Mutating a minibinder against carbon monoxide dehydrogenase subunit G

The target is carbon monoxide dehydrogenase subunit G from Pseudomonadota.

Target sequence: MELSDEIRISAPKDVVYAALNNPEVLQKCIPGCEELIKHSDAELEAKVVLKVGPVKARFNGDVQLDTAGAPDQFSLTGKGNGGAAGHAKGGADVTLTADGDETILRYEAKAQIGGKLAQLGSRLIQSTAKKLAAKFFKSFADVMAEDGVA

Starting binder sequence: SPLRRFRRKLIPVMEKTVKKLKDAYKNKPLTKEQREYVKNSIKSMKRWIRDYREDKEVDDDDVAFVIAFGPVMYLGDKELLDELQEIIRNN

Here is the predicted structure of the unmutated complex.
């Protein structure tokens, strides 16, 4: 599974970068995120519930951040475990470019999906992932526009 | 309306999904977790069929996900996935 997109955010680059590294902002923006714990500057742990009607799939995730390119880019790698539903492993590269008082965010994400989820086929998996990413960035853009500081 | 026509074309696929899930629940060696998913999927699908017929609001993406998810989780049955994709492509 691969996703990429470009999003314009109505906030300066350094504000956007700080918000993307703020666990409170991330927890608000990640769909179904019940818990997001920052163990260190580079390590996060998440609990997410994917809900489709009364069907619930609980995922536990570990994420490693690479901020060597701050504040212009960061990368993440991670894995998620959803029990009988399956598992995922992958990462994302995020690049921020200033455009006046706004920021252009580009991301490229790749993931390997295993277990029963992989049997849904790449089309449904990619469609679902796009929907989740769109929800995240919609929420993130709203947080950035609300008062310029998350 | 185009949305109502789409949903009416989807109902037969949803009914097939319920039938296949019931058959698997009865006749397949499912784990406890698989049985739970199958039961919940049957329950949701029956509710959504009723809601569609009553023109109530339903998240169509959720319906599509459950049509594909249930059979894949217990049988690897691609027939319903192919029918779903045909309806989506033609609407």
């Amino acid at each position: 599974m691969e996703l990429s997109d470009e999003i314009r955010i109505s906030a300066p680059k350094d504000v956007v970068y700080a918000a993307l590294n703020n666990p409170e902002v991330l927890q608000k923006c990640i769909p179904g995120c019940e818990e997001l714990i920052k163990h260190s500057d580079a390590e996060l742990e998440a609990k997410v519930v994917l809900k489709v009607g009364p069907v619930k799939a609980r995922f536990n995730g570990d994420v490693q951040l690479d901020t060597a390119g701050a504040p212009d880019q960061f990368s993440l790698t991670g894995k998620g475990n959803g029990g009988a539903a399956g598992h995922a492993k992958g990462g994302a590269d995020v690049t921020l470019t200033a455009d006046g008082d706004e920021t252009i965010l580009r991301y490229e994400a790749k993931a390997q999906i295993g277990g029963k989820l992989a049997q849904l086929g790449s089309r449904l998996i990619q469609s679902t992932a796009k929907k989740l990413a769109a929800k995240f960035f919609k929420s993130f853009a709203d947080v950035m526009a609300e008062d310029g500081v998350a | 309306s185009p949305l109502r026509r789409f949903r009416r074309k989807l109902i037969p696929v949803m009914e097939k999904t319920v039938k296949k899930l019931k058959d698997a629940y009865k006749n397949k060696p499912l784990t406890k977790e698989q049985r739970e998913y199958v039961k919940n999927s049957i329950k949701s699908m029956k509710r959504w069929i009723r809601d569609y017929r009553e023109d109530k609001e339903v998240d169509d993406d959720d319906v599509a996900f459950v049509i594909a998810f249930g059979p894949v989780m217990y049988l690897g049955d691609k027939e319903l996935l192919d029918e779903l994709q045909e309806i989506i492509r033609n609407n």

All structures and outcomes here are computed predictions, not laboratory measurements.

As a result of E33L+N40W+F65H, the first candidate loses predicted affinity. The mutations put hydrophobic side chains at two polar positions in the binder's second helix and a more polar ring in its third. Neither this candidate nor the starting design is placed reliably on the target, so contacts cannot explain the loss.

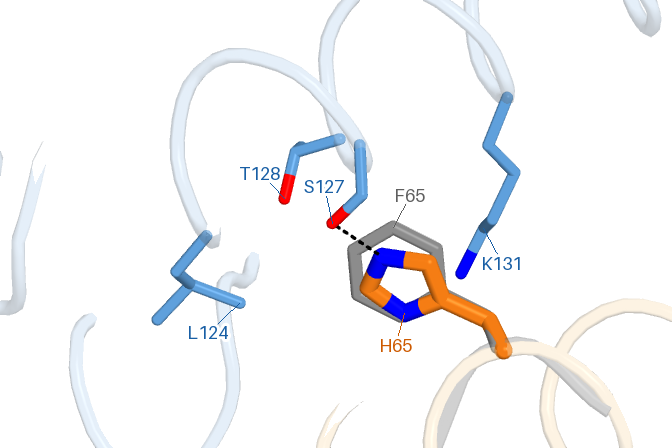
F65H near target Leu124, Ser127, Thr128 and Lys131, with the old binder laid onto the new pose, the old side chain gray, the new one orange and target residues blue. These views use one predicted model apiece and draw its polar contacts as dashes; some don't hold up in repeat predictions, and the text doesn't count them.

If F65S is applied to the starting design, binding is predicted to go down. A large aromatic ring in the third helix gives way to a small polar group. Losing hydrophobic surface may be the cost, but there is no dependable pose to check this against.

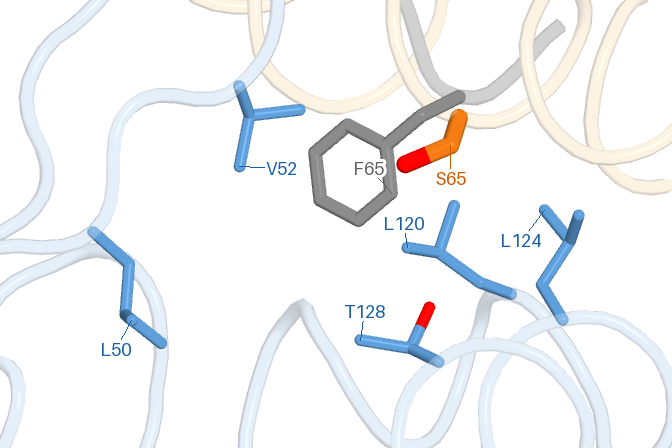
F65S with target Leu50, Val52, Leu120, Leu124 and Thr128.

I'd call E33V+N40R+L81R a loser for predicted binding. It removes an acid and adds two arginines across the second and fourth helices, making the binder more positive. Its placement remains uncertain, and the three effects cannot be separated.

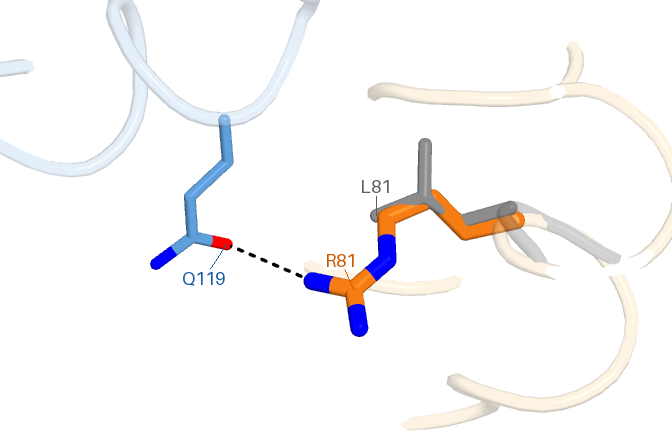
L81R near target Gln119, with the old binder laid onto the new pose.

R47D+D59T+V72R appears to impair modelled binding. This candidate reverses a charge in the second helix, removes an acid from the following loop and puts a charge at a hydrophobic position in the third helix. Again, the complex is too uncertain to interpret.

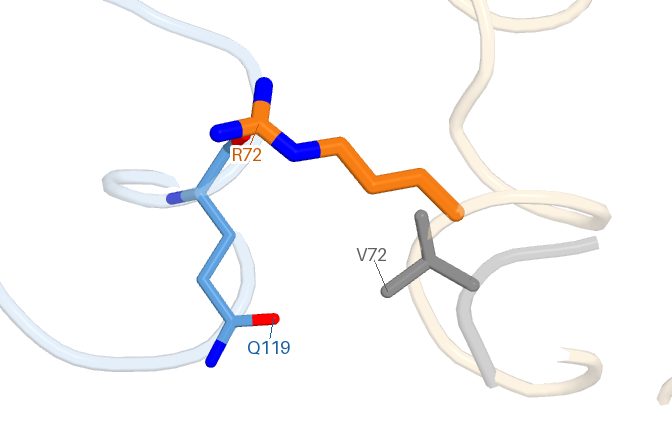
V72R near target Gln119, with the old binder superimposed on the new pose.

As a result of M73K, predicted affinity falls. Lysine is long and flexible like the methionine it replaces in the third helix, but ends in a positive charge. No trustworthy contacts show why it fares worse, and the starting design remains the parent sequence.

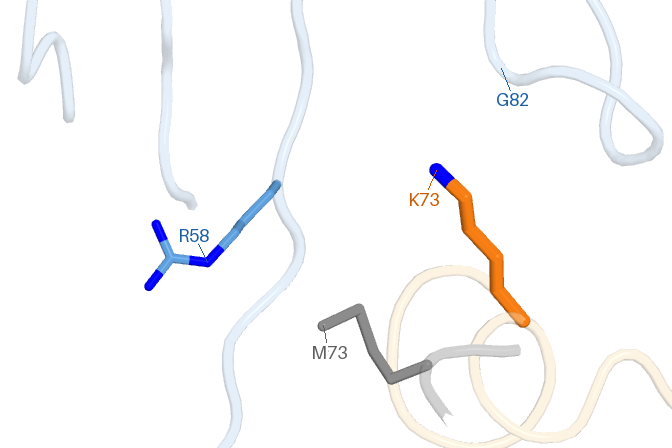
M73K near target Arg58 and Gly82, with the old binder laid onto the new pose.

If G70N is applied, binding is predicted to go up sharply, and this candidate becomes the parent sequence. The binder now has a well-defined pose, yet its Asn70, in the third helix, makes no consistent contact with the target. The benefit is probably indirect: glycine makes a backbone flexible, and replacing it may steady the helix that presents binder Phe69, Val72 and Met73 to the target.

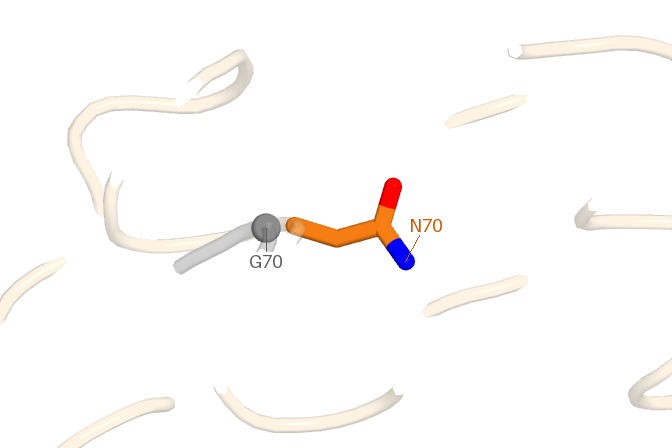
G70N, with no target residue close enough to be drawn.

I'd call Y37N+M73F+I88V a setback for predicted binding against this new parent sequence. In the second helix, binder Tyr37 lies against target Pro54 and Val55, whereas asparagine keeps Val55 and hydrogen bonds to the backbone of target Lys56. Binder Phe73 reaches target Leu117, which binder Phe69 stops touching. In the fourth helix, the shorter Val88 holds on to target Arg123 but loses Leu124. New contacts elsewhere, including a salt bridge from binder Glu33 to target Arg58, do not appear to compensate, and no single mutation can be blamed.

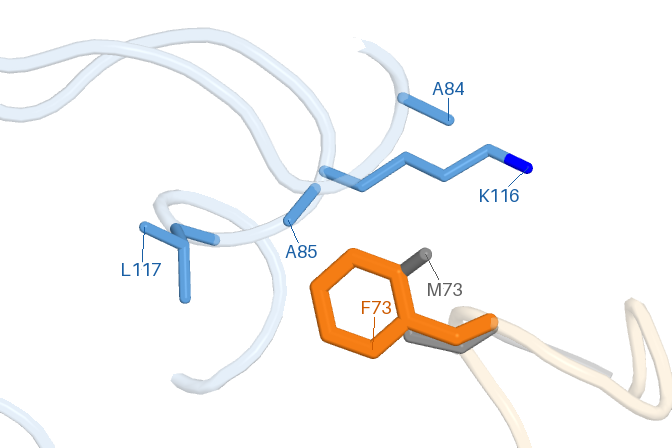
M73F with target Ala84, Ala85, Lys116 and Leu117.

M73W appears to weaken predicted binding. Binder Met73 rests on target Ala85 and Lys116, and tryptophan keeps both while adding Ala84. However, binder Phe69 loses target Leu117, and binder Val72 loses target Leu120. Both aromatic replacements at position 73 thus coincide with the same lost Phe69 contact, suggesting that a rigid ring here makes room for itself at its neighbors' expense.

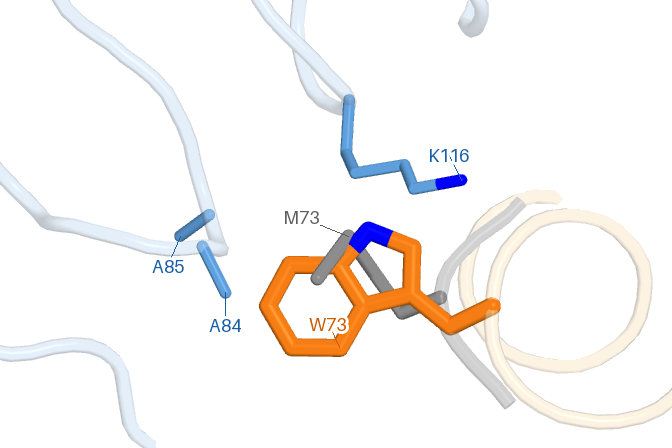
M73W with target Ala84, Ala85 and Lys116.

As a result of N40D, predicted affinity rises, and the mutation joins G70N in the parent sequence. This second-helix position only grazes target Pro54, whether it holds asparagine or aspartate. Elsewhere, binder Asp61 comes to rest against target Ser127. A negative charge may suit a site rich in lysine and arginine, but the local contacts do not explain the gain.

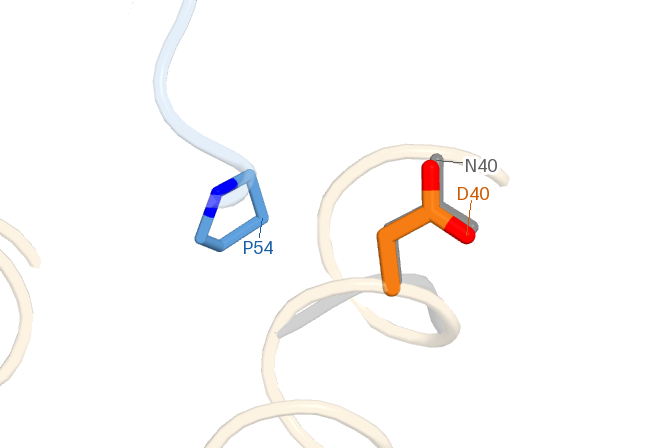
N40D beside target Pro54.

If A64M is applied, binding is expected to go down. Alanine at this third-helix position already touches target Leu124, and methionine does too, but binder Ile88 loses its contact with that leucine. In this background, the longer side chain may displace a neighbor without finding a new partner.

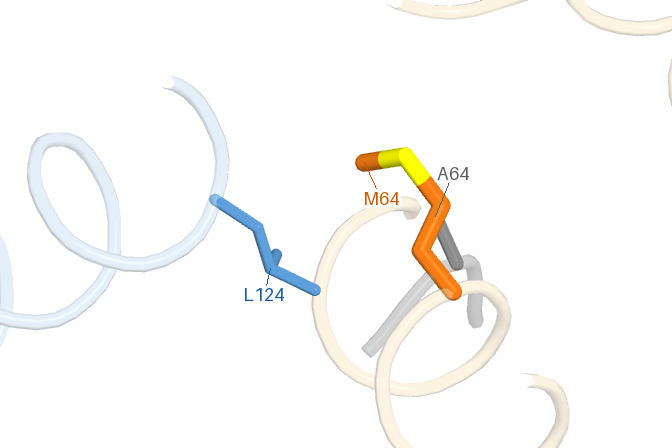
A64M beside target Leu124.

I'd call R8Q neutral for predicted binding, and it is not carried forward. Neither arginine nor glutamine at this first-helix position has a lasting contact with the target, which is consistent with the loss of charge making little difference.

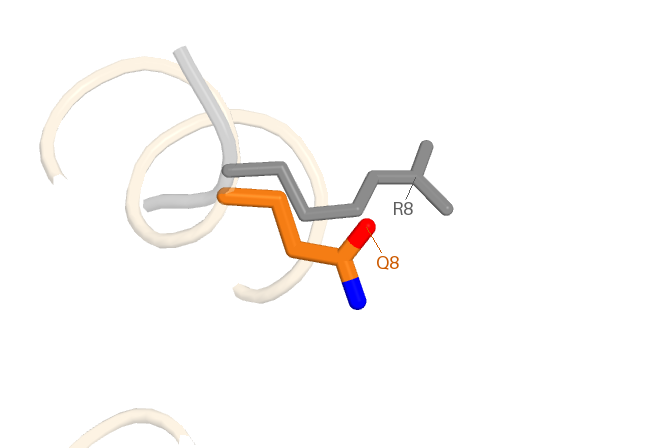
R8Q, with no target residue near enough to show.

D55G appears to impair modelled binding severely. The position lies in the loop between the binder's second and third helices, and neither residue engages the target steadily. Even so, binder Tyr37 loses target Pro54 and binder Asp61 loses target Ser127, while binder Phe69 picks up target Ala85. Glycine may loosen the loop and let the helices shift, though these contact changes hardly account for so large a drop.

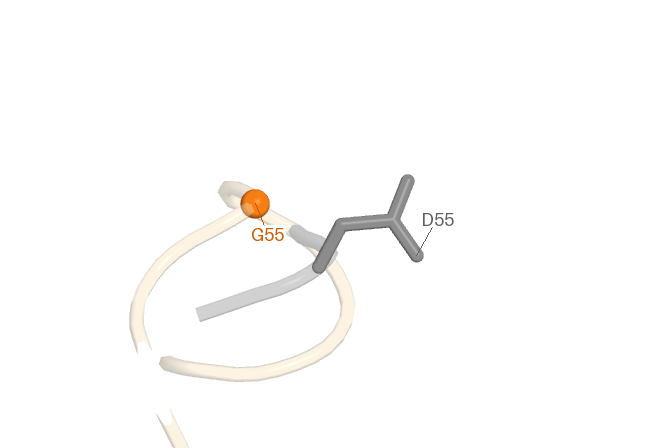
D55G, with the old binder laid onto the new pose and no target residue close enough to be drawn.

As a result of F69S, much predicted affinity is lost. Binder Phe69 spans target Val55, on a strand, and Leu117, on a helix, whereas serine reaches only Val55. Binder Ser44, Val66 and Met73 also lose their respective contacts with target Pro54, Val55 and Lys116, although binder Gln85 gains a hydrogen bond to the backbone of target Gln119. The ring seems to fill a hydrophobic space that supports the surrounding packing.

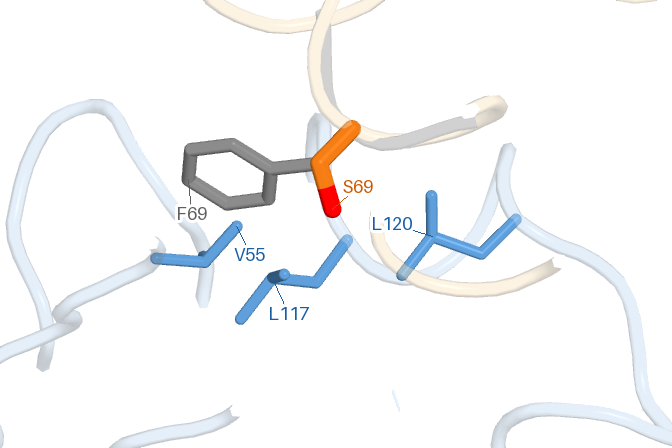
F69S with target Val55, Leu117 and Leu120.

If D62N+F65Y+Q85R is applied, binding is predicted to drop steeply, and the binder no longer has a reliable pose. In the parent sequence, Asp62 forms a salt bridge with target Lys131, Phe65 sits among target Val52, Val55, Leu120 and Thr128, and binder Gln85 hydrogen bonds to the backbone of target Leu120. Removing the charge, pushing a hydroxyl into a largely nonpolar pocket and replacing the amide could each hurt, but this candidate does not tell them apart.

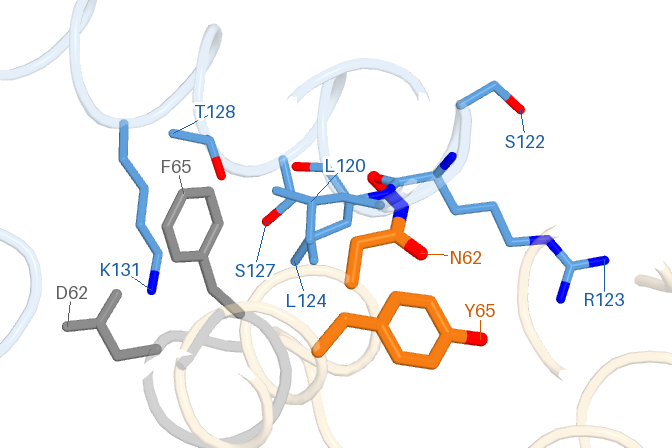
F65Y and D62N, with target residues including Leu120, Leu124, Thr128 and Lys131.

I'd call Y37L+W48G+L81H a heavy loser for predicted binding, and its placement is also uncertain. In the parent sequence, Tyr37 covers target Pro54 and Val55, while binder Trp48 and Leu81 only brush target Pro54 and Gln119, respectively. Exchanging tryptophan for glycine within the second helix could undermine the binder's own fold, so the result says little about leucine at position 37.

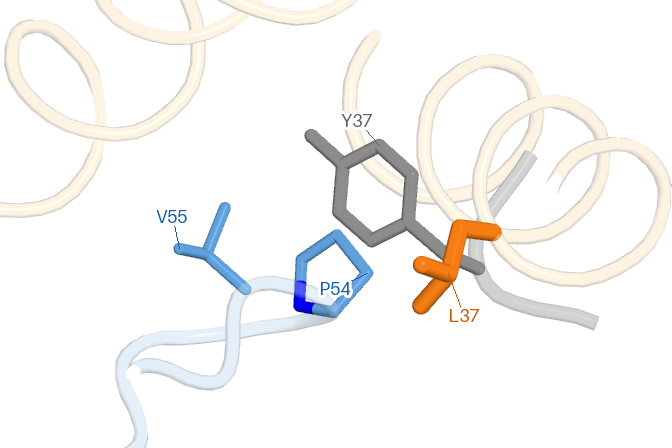
Y37L with target Pro54 and Val55.

F69I appears to reduce predicted binding. Isoleucine keeps target Val55 but touches Leu120 in place of Leu117, and binder Asp61 moves from target Ser127 to Lys131. The penalty is smaller than with serine, which suggests that hydrophobicity does part of the job at position 69 and the reach of the phenyl ring does the rest.

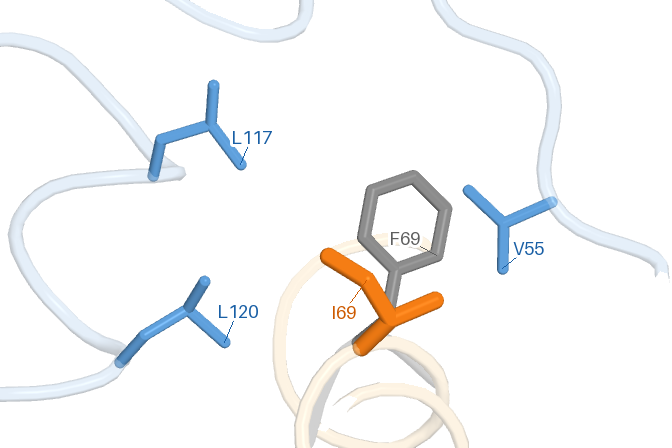
F69I with target Val55, Leu117 and Leu120.

As a result of Y37E, computed affinity declines. The tyrosine's packing against target Pro54 and Val55 disappears, and glutamate makes only glancing contact with target Lys56, forming no salt bridge. Binder Asp61 also leaves target Ser127. A carboxylate seems a poor match for this nonpolar patch, even with a lysine nearby.

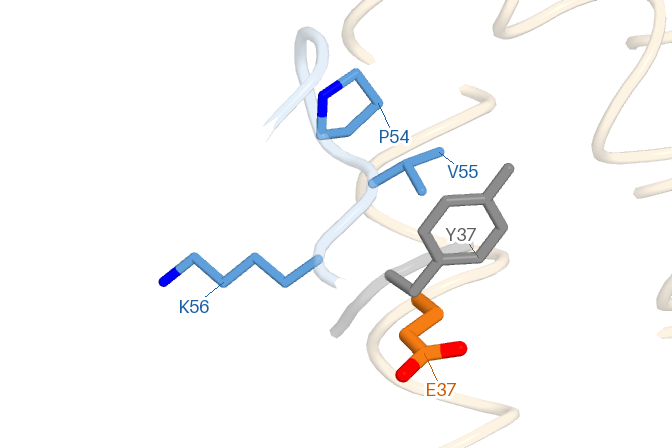
Y37E with target Pro54, Val55 and Lys56.

If Y37I+A64M+P71I is applied, binding is predicted to rise greatly, and all three mutations are kept. Binder Ile37 lies against target Val55 and Lys56, giving up Pro54, and binder Glu33 gains a salt bridge to target Arg58. Binder Met64 touches target Leu124 as alanine does. Binder Asp61 loses its hold on target Ser127, so that contact looks dispensable. Position 71 has no steady target contact before or after, but proline lacks the backbone hydrogen-bond donor that a helix uses, so isoleucine may make the third helix more regular. No one mutation can take the credit, and since A64M is unfavorable alone, it may be either helpful in this company or merely tolerated.

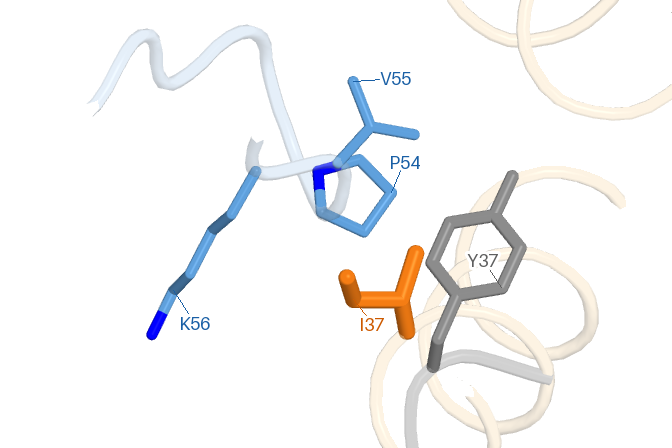
Y37I with target Pro54, Val55 and Lys56.

The best design overall is this last candidate, which carries Y37I+N40D+A64M+G70N+P71I. It has a confidently modelled interface and is predicted to bind far better than the starting design.

Final binder sequence: SPLRRFRRKLIPVMEKTVKKLKDAYKNKPLTKEQREIVKDSIKSMKRWIRDYREDKEVDDDDVMFVIAFNIVMYLGDKELLDELQEIIRNN

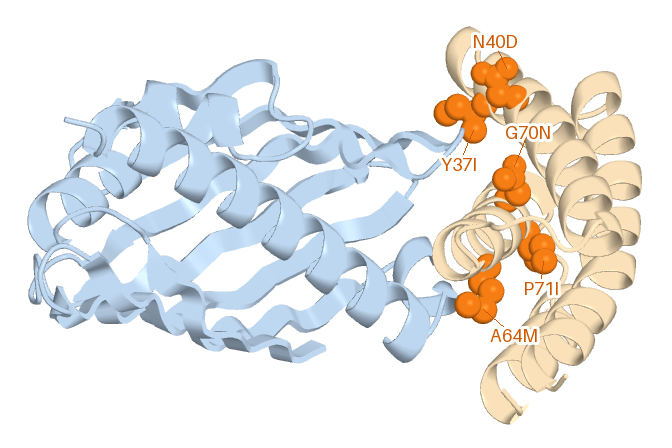
The whole final complex, with the target pale blue, the binder pale orange and the side chains that differ from the start shown as orange spheres.

Against this target, the predictions favor a hydrophobic third helix laid across the target's strand residues Val52 and Val55 and helical residues Leu117, Leu120 and Leu124. Binder Phe65 and Phe69 each bridge strand and helix, supported by binder Met64, Val66 and Val72, and by Ile88 from the fourth helix. Flexible methionine is preferred at binder position 73. Position 37 seems to need a side chain that can pack against target Val55, with isoleucine serving in the best design.

Around that core, the favored design uses acids to meet the target's positive charges: binder Glu33 pairs with target Arg58, and binder Asp59 and Asp62 with target Lys131. Binder Gln85 hydrogen bonds to the target's backbone at Gln119 and Leu120. Positions with little or no contact matter too, as the predictions favor binder Asp40, Asp55 and Asn70, and possibly the removal of Pro71. They argue against glycine at binder positions 55 and 70, serine at 65, smaller side chains at 69, lysine or a bulky ring at 73, and glutamate at 37.